The target is a thermonuclease family protein from Rhodococcus, and the sequence shown may be just one domain of it. Its site combines helical surface with neighboring loops, and the binder is a nanobody. All structures and binding effects described here are predicted by computer, and none is measured in a laboratory.

Target sequence: MDRVIDGDTVDVLLATGGEPVRVRILGIDTPETVDPDAPVQCWGPEANAWAHQQLDGTTITVTADPVADDTDRYGRLLRYVLLPDGSNYSVRAAETGMARAYIYQGQQLTEAANIAAAQATAQSNGVGLWGAPCFGEAARR

Starting nanobody: QLQLVESGGGLVQAGGSMRLSCAASRNIALDEVGWHRQAPGKQRELVAKIFLESTYYADSVKGRFTISRDNTKNTVYLQMNSLKVEDTAVYYCAAYDFNLLKWYWGQGTQVTVSS

The predicted pose of the binder on its target:
């Protein structure tokens, strides 16, 4: 793990060394916090802090989804992140209310059902971005 | 199972101060923790919330109440200053266990603000 950019974007160092590789984490969209051209979204700072707590200083596994492209139009790797305990980070982020389930261009990712179920649990429990003050609203829209 | 015990409530005159404590049966540094209150005939409302380094306050208490935590004591505090009669309520501590995916609630402590 090299660094957390935000809750759905990380730079990773391969065990063999070399330059960091940027990963867009599949299946989720975290509230915006770091883009200078966009407003900070509700729960953005909190989701970012949570992502740092989960990922900083850890050894993670990145895995592809056979349904997804290998990279996006920005050249980022499209991967799931597996935490040291083997759990899927996208599922954890959704079930804790730190990210929304996200479907890119209608692609039904392999983990999409699990991520959607995790989001529903967070919504039902009113946790993270689903509770006060956001109540599921992305922004001061 | 997470247990939460509130203390520090009681009777206080308007304009006074009071500090509530919420003692947890385990470390809650990574939990989402909040103080809620329920006045007679009203619905329970969130008063303040703490998660990691972020805090939130209801508009009715902003500037008067402060949530804080002491992770060495597994305790979350609510410092209440400039108390008003309308702050009279039962105050509840709540924490969300991210592993068990559920809220845990204390039994509440009564705060009564007299004029």
């Amino acid at each position: 793990m090299d660094r957390v950019i935000d809750g759905d974007t990380v730079d990773v160092l391969l065990a063999t060394g070399g330059e960091p590789v940027r990963v867009r984490i599949l299946g989720i969209d975290t509230p915006e916090t770091v883009d200078p051209d966009a407003p900070v979204q509700c729960w953005g700072p909190e989701a970012n802090a949570w992502a740092h707590q989960q990922l900083d200083g850890t050894t993670i596994t990145v895995t592809a989804d056979p349904v997804a492209d290998d990279t996006d139009r920005y050249g980022r790797l499209l991967r799931y992140v597996l935490l040291p305990d083997g759990s899927n980070y996208s599922v954890r982020a959704a079930e804790t209310g730190m990210a929304r389930a996200y479907i890119y261009q209608g692609q039904q990712l392999t983990e999409a059902a699990n991520i959607a179920a995790a989001q529903a649990t967070a919504q039902s429990n009113g946790v993270g971005l689903w509770g006060a003050p956001c109540f599921g609203e992305a922004a001061r829209r | 199972q997470l247990q939460l015990v509130e203390s520090g409530g009681g009777l206080v005159q308007a304009g006074g101060s009071m500090r509530l404590s919420c003692a947890a049966s385990r470390n809650i540094a990574l939990d989402e923790v909040g103080w809620h209150r329920q006045a007679p005939g009203k619905q329970r409302e969130l008063v303040a919330k703490i998660f990691l380094e972020s805090t939130y306050y209801a508009d009715s208490v902003k500037g008067r109440f402060t949530i804080s935590r002491d992770n060495t004591k597994n305790t979350v505090y609510l410092q209440m200053n400039s108390l008003k009669v309308e702050d009279t309520a039962v105050y509840y501590c709540a924490a969300y266990d991210f592993n068990l995916l559920k809220w845990y609630w204390g039994q509440g402590t009564q705060v009564t603000v007299s004029s």

Numbering runs sequentially along each chain, without an antibody scheme, and residues belong to the binder unless marked as the target's. At the start, CDR1 touches target Gln53. CDR2 covers the target's Glu46, Ala49 and Trp50 on a helix, plus its loop residues Trp43, Ala132 and Pro133. CDR3 lies around target Arg92, Thr96, Asn125 and Val127. Each design swaps residues in the template, meaning the best design so far.

## Design 1: Y96F

Y96F, in CDR3, strengthens predicted binding. Removing the hydroxyl gives up a hydrogen bond to target Asn125, but the ring still rests against target Asn125 and Val127. Elsewhere, Ser54 gains a hydrogen bond to target Glu46, while Leu101 loses one to target Asn125. These contacts do not clearly explain the gain. Phe96 enters the template.

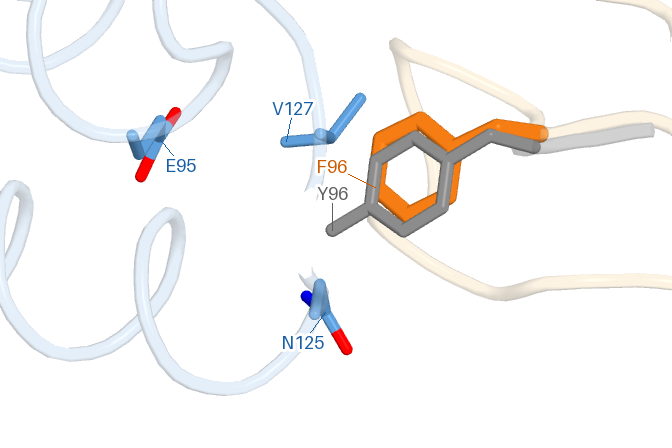
Y96F beside target Glu95, Asn125 and Val127, with the old side chain gray, the new one orange and target residues blue. Only one of the repeated predictions is pictured each time, with dashes for its possible hydrogen bonds; the text counts only contacts that most of the models share.

## Design 2: L52K, Y56N

The outcome of L52K and Y56N, both in CDR2, is a large predicted loss of binding. In the template, Leu52 meets target Ala49, and Tyr56 covers target Ala132 and Pro133. The variant cannot be placed reliably, but charged or small polar replacements plausibly suit these nonpolar surfaces poorly. The template stays.

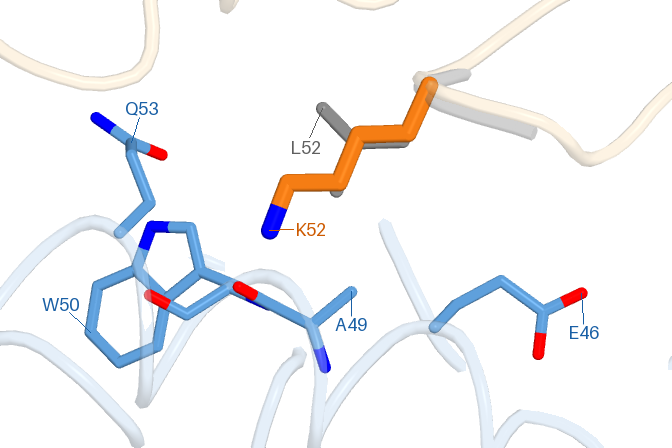
L52K laid onto the template's pose, near target Ala49, Trp50 and Gln53.

## Design 3: F51V, Y56L

Compared with the template, F51V with Y56L is predicted to reduce affinity sharply. CDR2 loses two rings: Phe51, nestled among target Trp43, Glu46, Trp50 and Met98, and Tyr56, over target Ala132 and Pro133. No dependable pose emerges. Both replacements are hydrophobic, suggesting that size or shape matters at one position or both. Neither is kept.

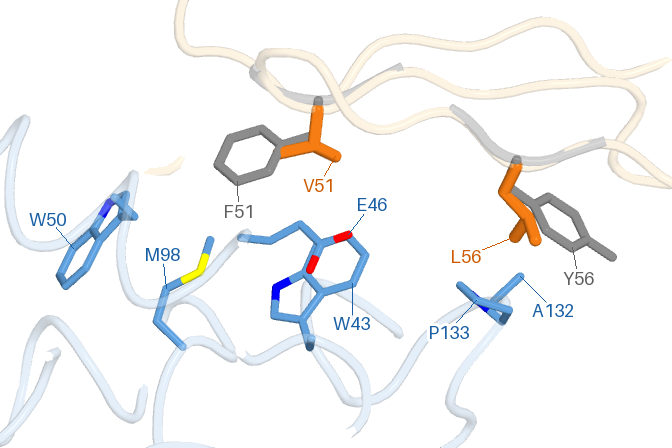
F51V and Y56L laid onto the template's pose, near target Trp43, Trp50, Met98 and Pro133.

## Design 4: W103L

Per the model, W103L probably lowers affinity greatly. Trp103, at the end of CDR3, hydrogen-bonds to the backbone of target Asn125. Leucine's side chain has no donor and finds no lasting contact, and Phe96 also loses touch with that target residue. Tryptophan seems to anchor this edge, and it stays.

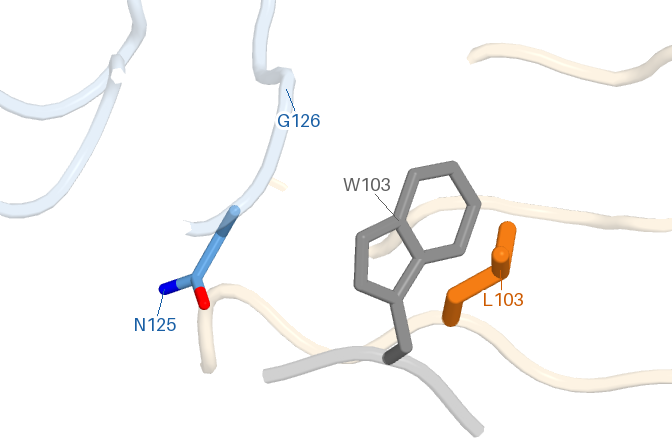
W103L beside target Asn125 and Gly126.

## Design 5: S54F, L100S, L101I

Together, S54F, L100S and L101I strengthen predicted binding. In CDR2, Phe54 trades serine's hydrogen bond to target Glu46 for broader packing across target Pro45, Glu46 and Ala49. In CDR3, position 100 has no stable contact before or after, while Ile101 stays against target Glu95 and adds a backbone hydrogen bond to target Asn125, which Trp103 now also leans on. Wider helix coverage may help, though no swap is isolated. All three join the template.

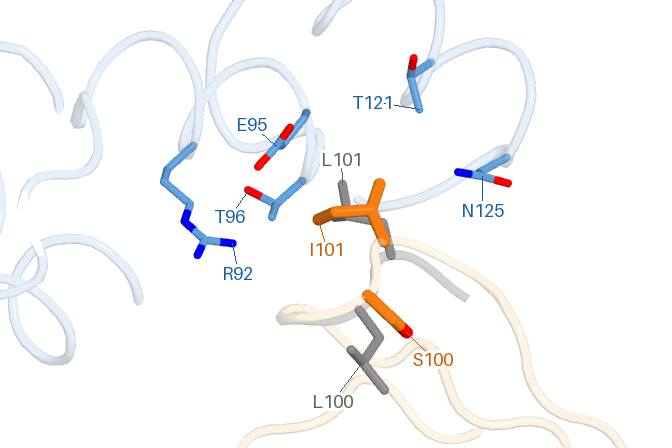
L101I and L100S, with target Glu95, Thr121 and Asn125.

## Design 6: E32Q, F98D

The computed outcome of E32Q with F98D is no real change in binding. In CDR1, Glu32 only grazes the target, whereas Gln32 can donate hydrogen bonds and reaches the backbone of target Thr96 and Gly128. In CDR3, Asp98 keeps the backbone bond to target Arg92 but loses the ring's packing against target Thr96 and Met98. Gains and losses may cancel. The template is unchanged.

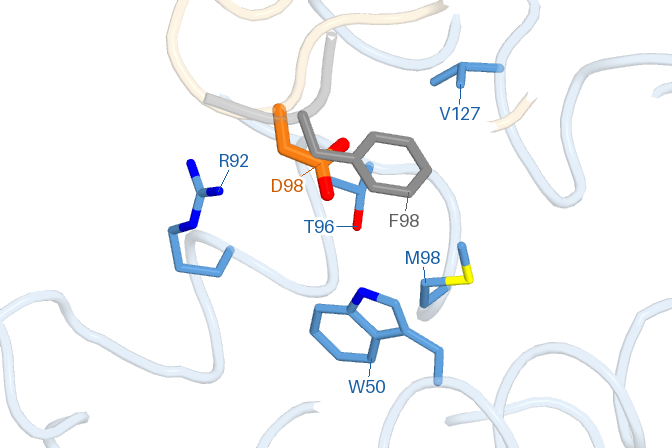
F98D near target Arg92, Thr96 and Met98.

## Design 7: L30N

L30N is predicted to roughly preserve the template's affinity. Leu30 in CDR1 rests against target Gln53, and asparagine keeps that contact while adding a hydrogen bond. The new bond may merely repay the cost of taking both amides away from water. The swap is not adopted.

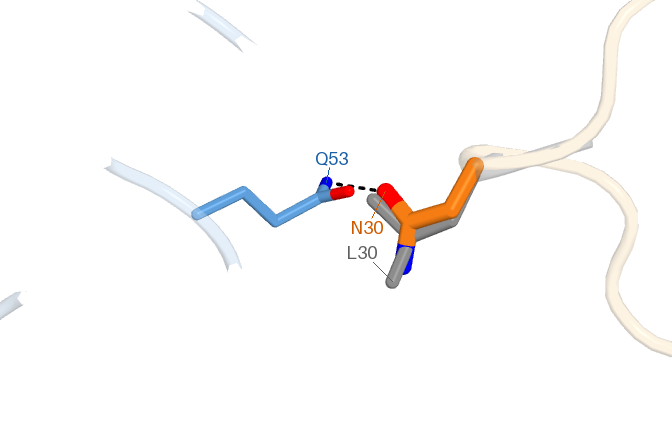
L30N beside target Gln53.

## Design 8: F54S, I101V

Per the model, F54S with I101V probably lowers affinity. Ser54 recovers its hydrogen bond to target Glu46 but no longer reaches target Pro45 or Ala49. Val101 still touches target Glu95, without the backbone bond to target Asn125. Either loss could be responsible, and the template keeps both larger residues.

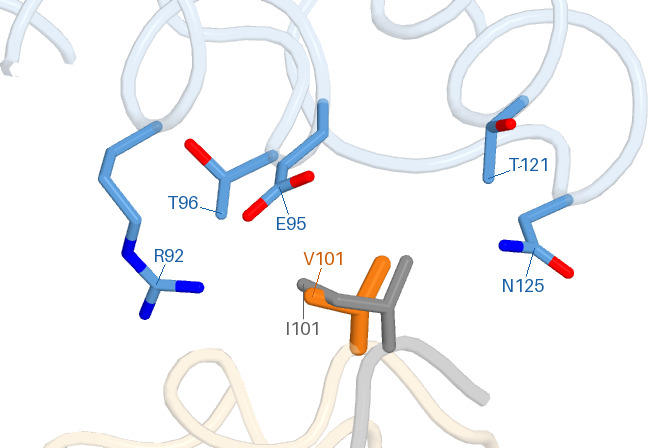
I101V near target Glu95, Thr121 and Asn125.

## Design 9: L30Y

L30Y leaves predicted binding essentially unchanged. Tyrosine lies against target Gln53 as leucine does, and its larger ring finds no additional partner. This CDR1 position appears tolerant of varied chemistry. The template stands.

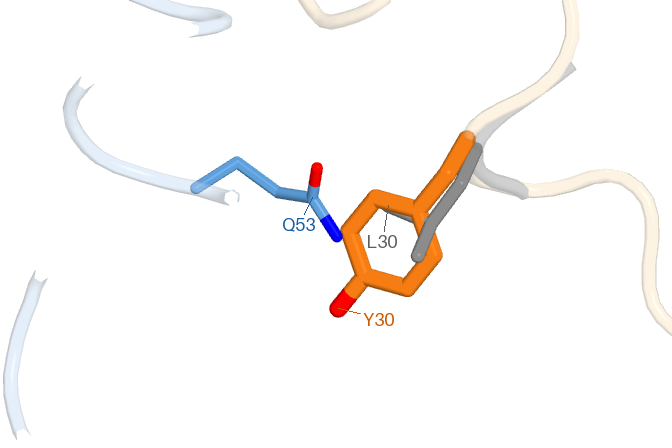
L30Y beside target Gln53.

## Design 10: L30N, D31Y

The outcome of L30N with D31Y, both in CDR1, is a predicted gain in binding. Asn30 replaces leucine's packing against target Gln53 with a hydrogen bond. Because L30N alone is neutral, D31Y appears to make the difference, yet position 31 holds no steady contact either way. The effect may be indirect: Asn99 gains a backbone bond to target Arg92, and Trp103 reaches target Val127. Both swaps enter the template.

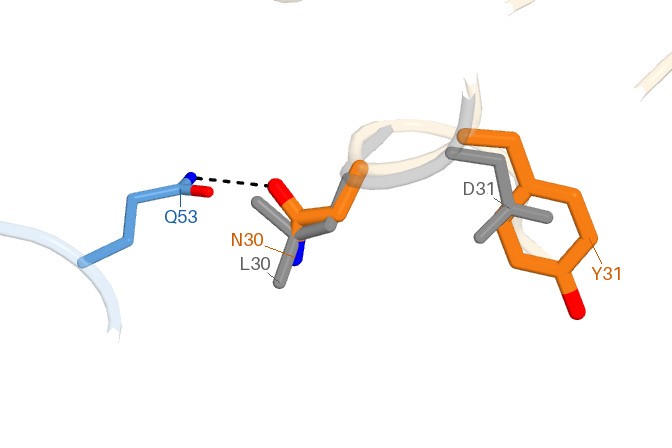
L30N and D31Y, with target Gln53.

## Design 11: K49E, E53S, F98Y

K49E, E53S and F98Y together are predicted to reduce affinity steeply. In CDR2, Lys49 hydrogen-bonds to the backbone of target Ala132, which Glu49 hardly reaches, and position 53 stays unengaged. Tyr98 retains phenylalanine's contacts, adding packing against target Val127 and a bond to the backbone of target Gly128. Losing lysine's donor and reversing its charge is a plausible cause, though not an isolated one. None is kept.

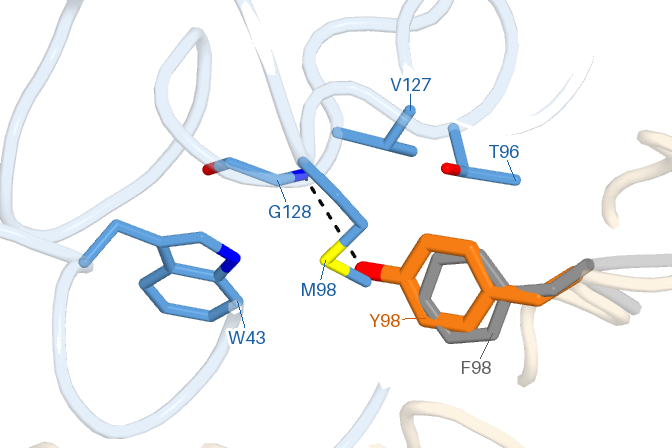
F98Y near target Thr96, Met98, Val127 and Gly128.

## Design 12: F54H

In the model, F54H probably lowers affinity by a wide margin. Histidine still meets target Pro45 and Glu46 but misses target Ala49. A smaller, more polar ring seems a poor cover for this helical patch, so being aromatic is apparently not enough. Phe54 stays.

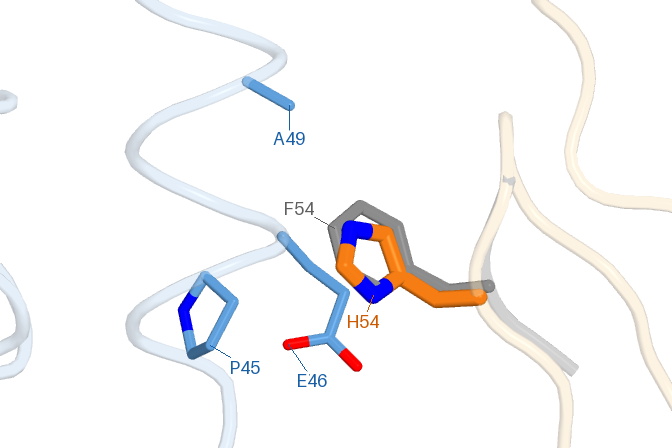
F54H beside target Pro45, Glu46 and Ala49.

## Design 13: L52I, F98N

L52I with F98N greatly weakens predicted binding. Ile52 keeps leucine's contacts with target Ala49 and Gln53 and adds target Trp50. Asn98 retains target Thr96 but loses target Met98 and the backbone bond to target Arg92, and the whole pose shifts. Since Design 6 tolerates Asp98 alongside E32Q, ring loss alone may not explain this. The template holds.

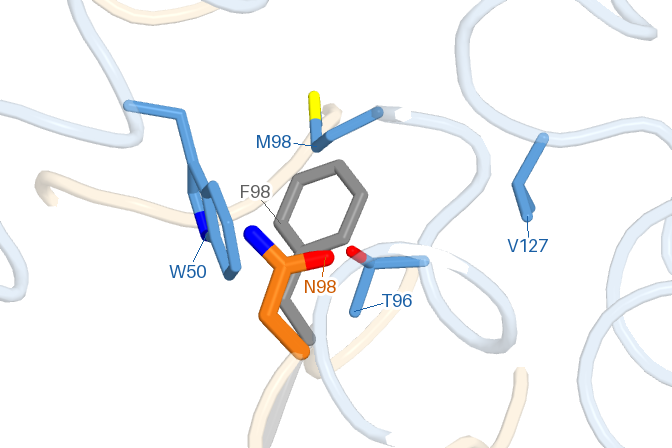
F98N near target Trp50, Thr96 and Met98.

## Design 14: F51H, F96K

The modelled outcome of F51H with F96K is a severe loss of binding. The template's Phe51 sits in the cluster around target Trp43, Trp50 and Met98, and Phe96 meets target Asn125 and Val127. With no trustworthy pose for the variant, one can only infer that burying polar or charged groups here is costly. Both phenylalanines remain.

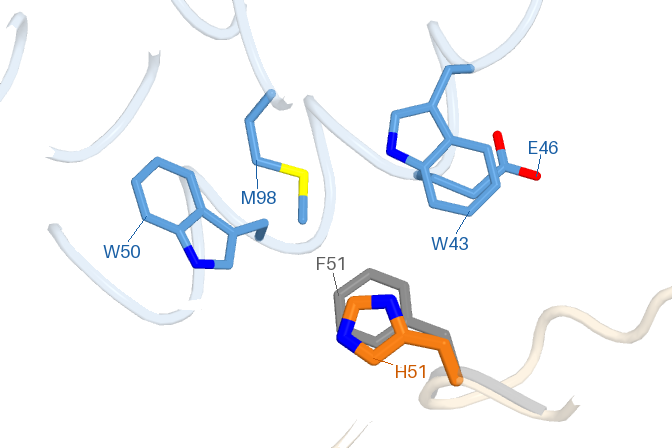
F51H laid onto the template's pose, among target Trp43, Glu46, Trp50 and Met98.

## Design 15: F54S, Y56D, I101L

Relative to the template, F54S, Y56D and I101L are predicted to reduce affinity heavily. They remove the rings covering target Pro45 and Pro133 and reshape the side chain beside target Glu95. The new pose is too uncertain to read. Earlier templates carry Ser54 and Leu101, which casts suspicion on Asp56 without singling it out. All are dropped.

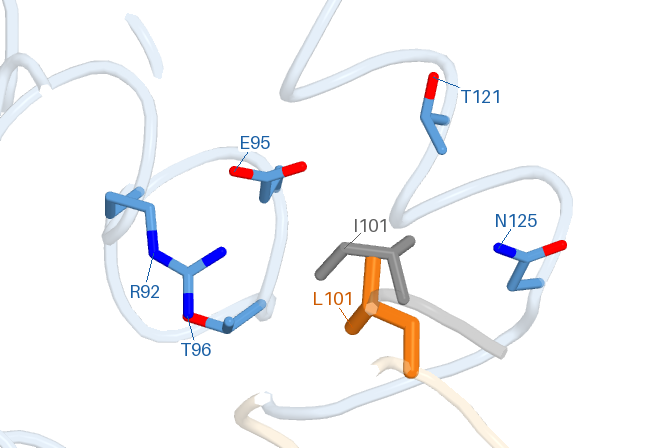
I101L near target Glu95, Thr121 and Asn125.

## Design 16: L52F, F54S, I101V

Per the model, combining L52F, F54S and I101V probably lowers affinity drastically. Phe52 and Val101 keep their predecessors' partners, but Ser54 gives up target Pro45 and Ala49 while bonding to target Glu46. Asn30 and Phe98 lose their hydrogen bonds, although Asn99 gains one to target Gln54. The new polar contacts apparently fail to compensate, and the template stays.

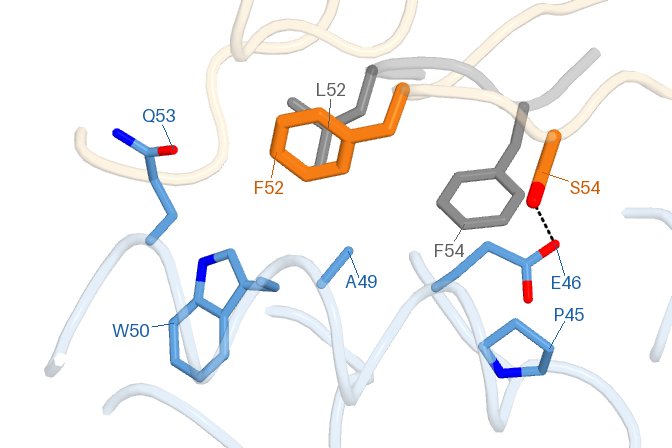
L52F and F54S beside target Pro45, Glu46, Ala49 and Gln53.

## Design 17: K49W, F54H

K49W with F54H weakens predicted binding. Trp49 preserves lysine's bond to the backbone of target Ala132, while its packing moves to target Trp43 and Glu46. His54 again misses target Ala49. The loss is milder than with F54H alone, so tryptophan may partly compensate. Neither swap is carried forward.

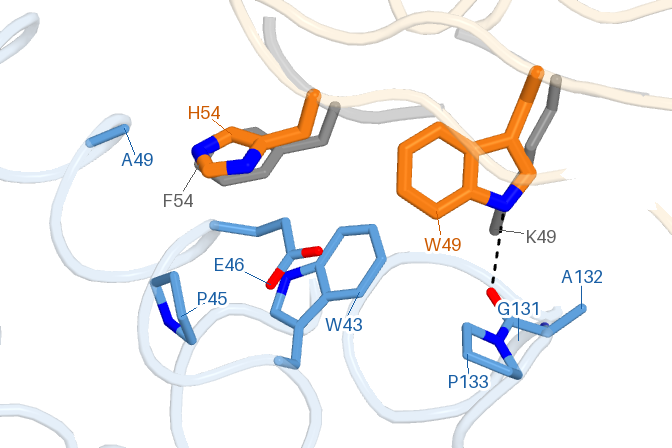
K49W and F54H near target Trp43, Glu46, Ala49 and Ala132.

## Design 18: L52Q, N99Q, W103S

The outcome of L52Q, N99Q and W103S is a large computed loss of binding. Gln52 exchanges packing against target Ala49 and Gln53 for a hydrogen bond to the latter. Gln99 keeps the backbone bond to target Arg92, while Ser103 loses tryptophan's hold on target Asn125 and Val127. This echoes Design 4, though the other swaps may contribute. The template is retained.

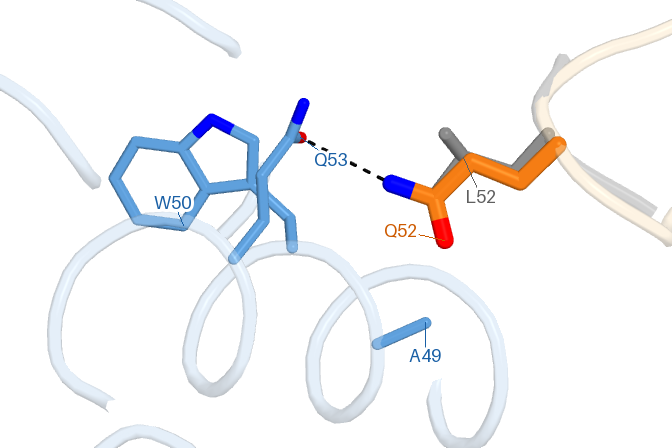
L52Q beside target Ala49, Trp50 and Gln53.

## What the predictions favor

The best overall is Design 10, which carries L30N, D31Y, S54F, Y96F, L100S and L101I and is predicted to bind far better than the starting nanobody, in a confidently modelled pose.

Final nanobody: QLQLVESGGGLVQAGGSMRLSCAASRNIANYEVGWHRQAPGKQRELVAKIFLEFTYYADSVKGRFTISRDNTKNTVYLQMNSLKVEDTAVYYCAAFDFNSIKWYWGQGTQVTVSS

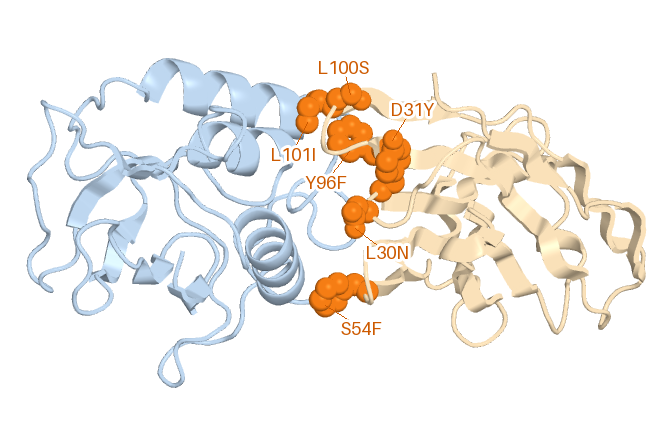
The final complex, with the target pale blue, the binder pale orange and side chains that differ from the start as orange spheres.

The predictions favor a broad nonpolar face on CDR2: Phe51 against target Trp43, Trp50 and Met98, Leu52 by target Ala49, Phe54 across target Pro45, Glu46 and Ala49, and Tyr56 over target Ala132 and Pro133. Of these, only Phe54 is tested by a lone swap. Position 49 seems to want a hydrogen-bond donor for the backbone of target Ala132.

In CDR3, they favor Phe96 and Trp103 around target Asn125 and Val127, Ile101 against target Glu95, and backbone bonds from positions 98 and 99 to target Arg92. The evidence on the side chain at 98 is mixed. In CDR1, position 30 is permissive, and Tyr31 is favored alongside Asn30 despite making no steady contact.

The predictions argue against shrinking Trp103, replacing the CDR2 rings with smaller or more polar groups, and introducing charge against the nonpolar patches those rings cover. On this target, an extra hydrogen bond alone is no assurance of better predicted affinity, so the safer course is to preserve well-fitted nonpolar packing first.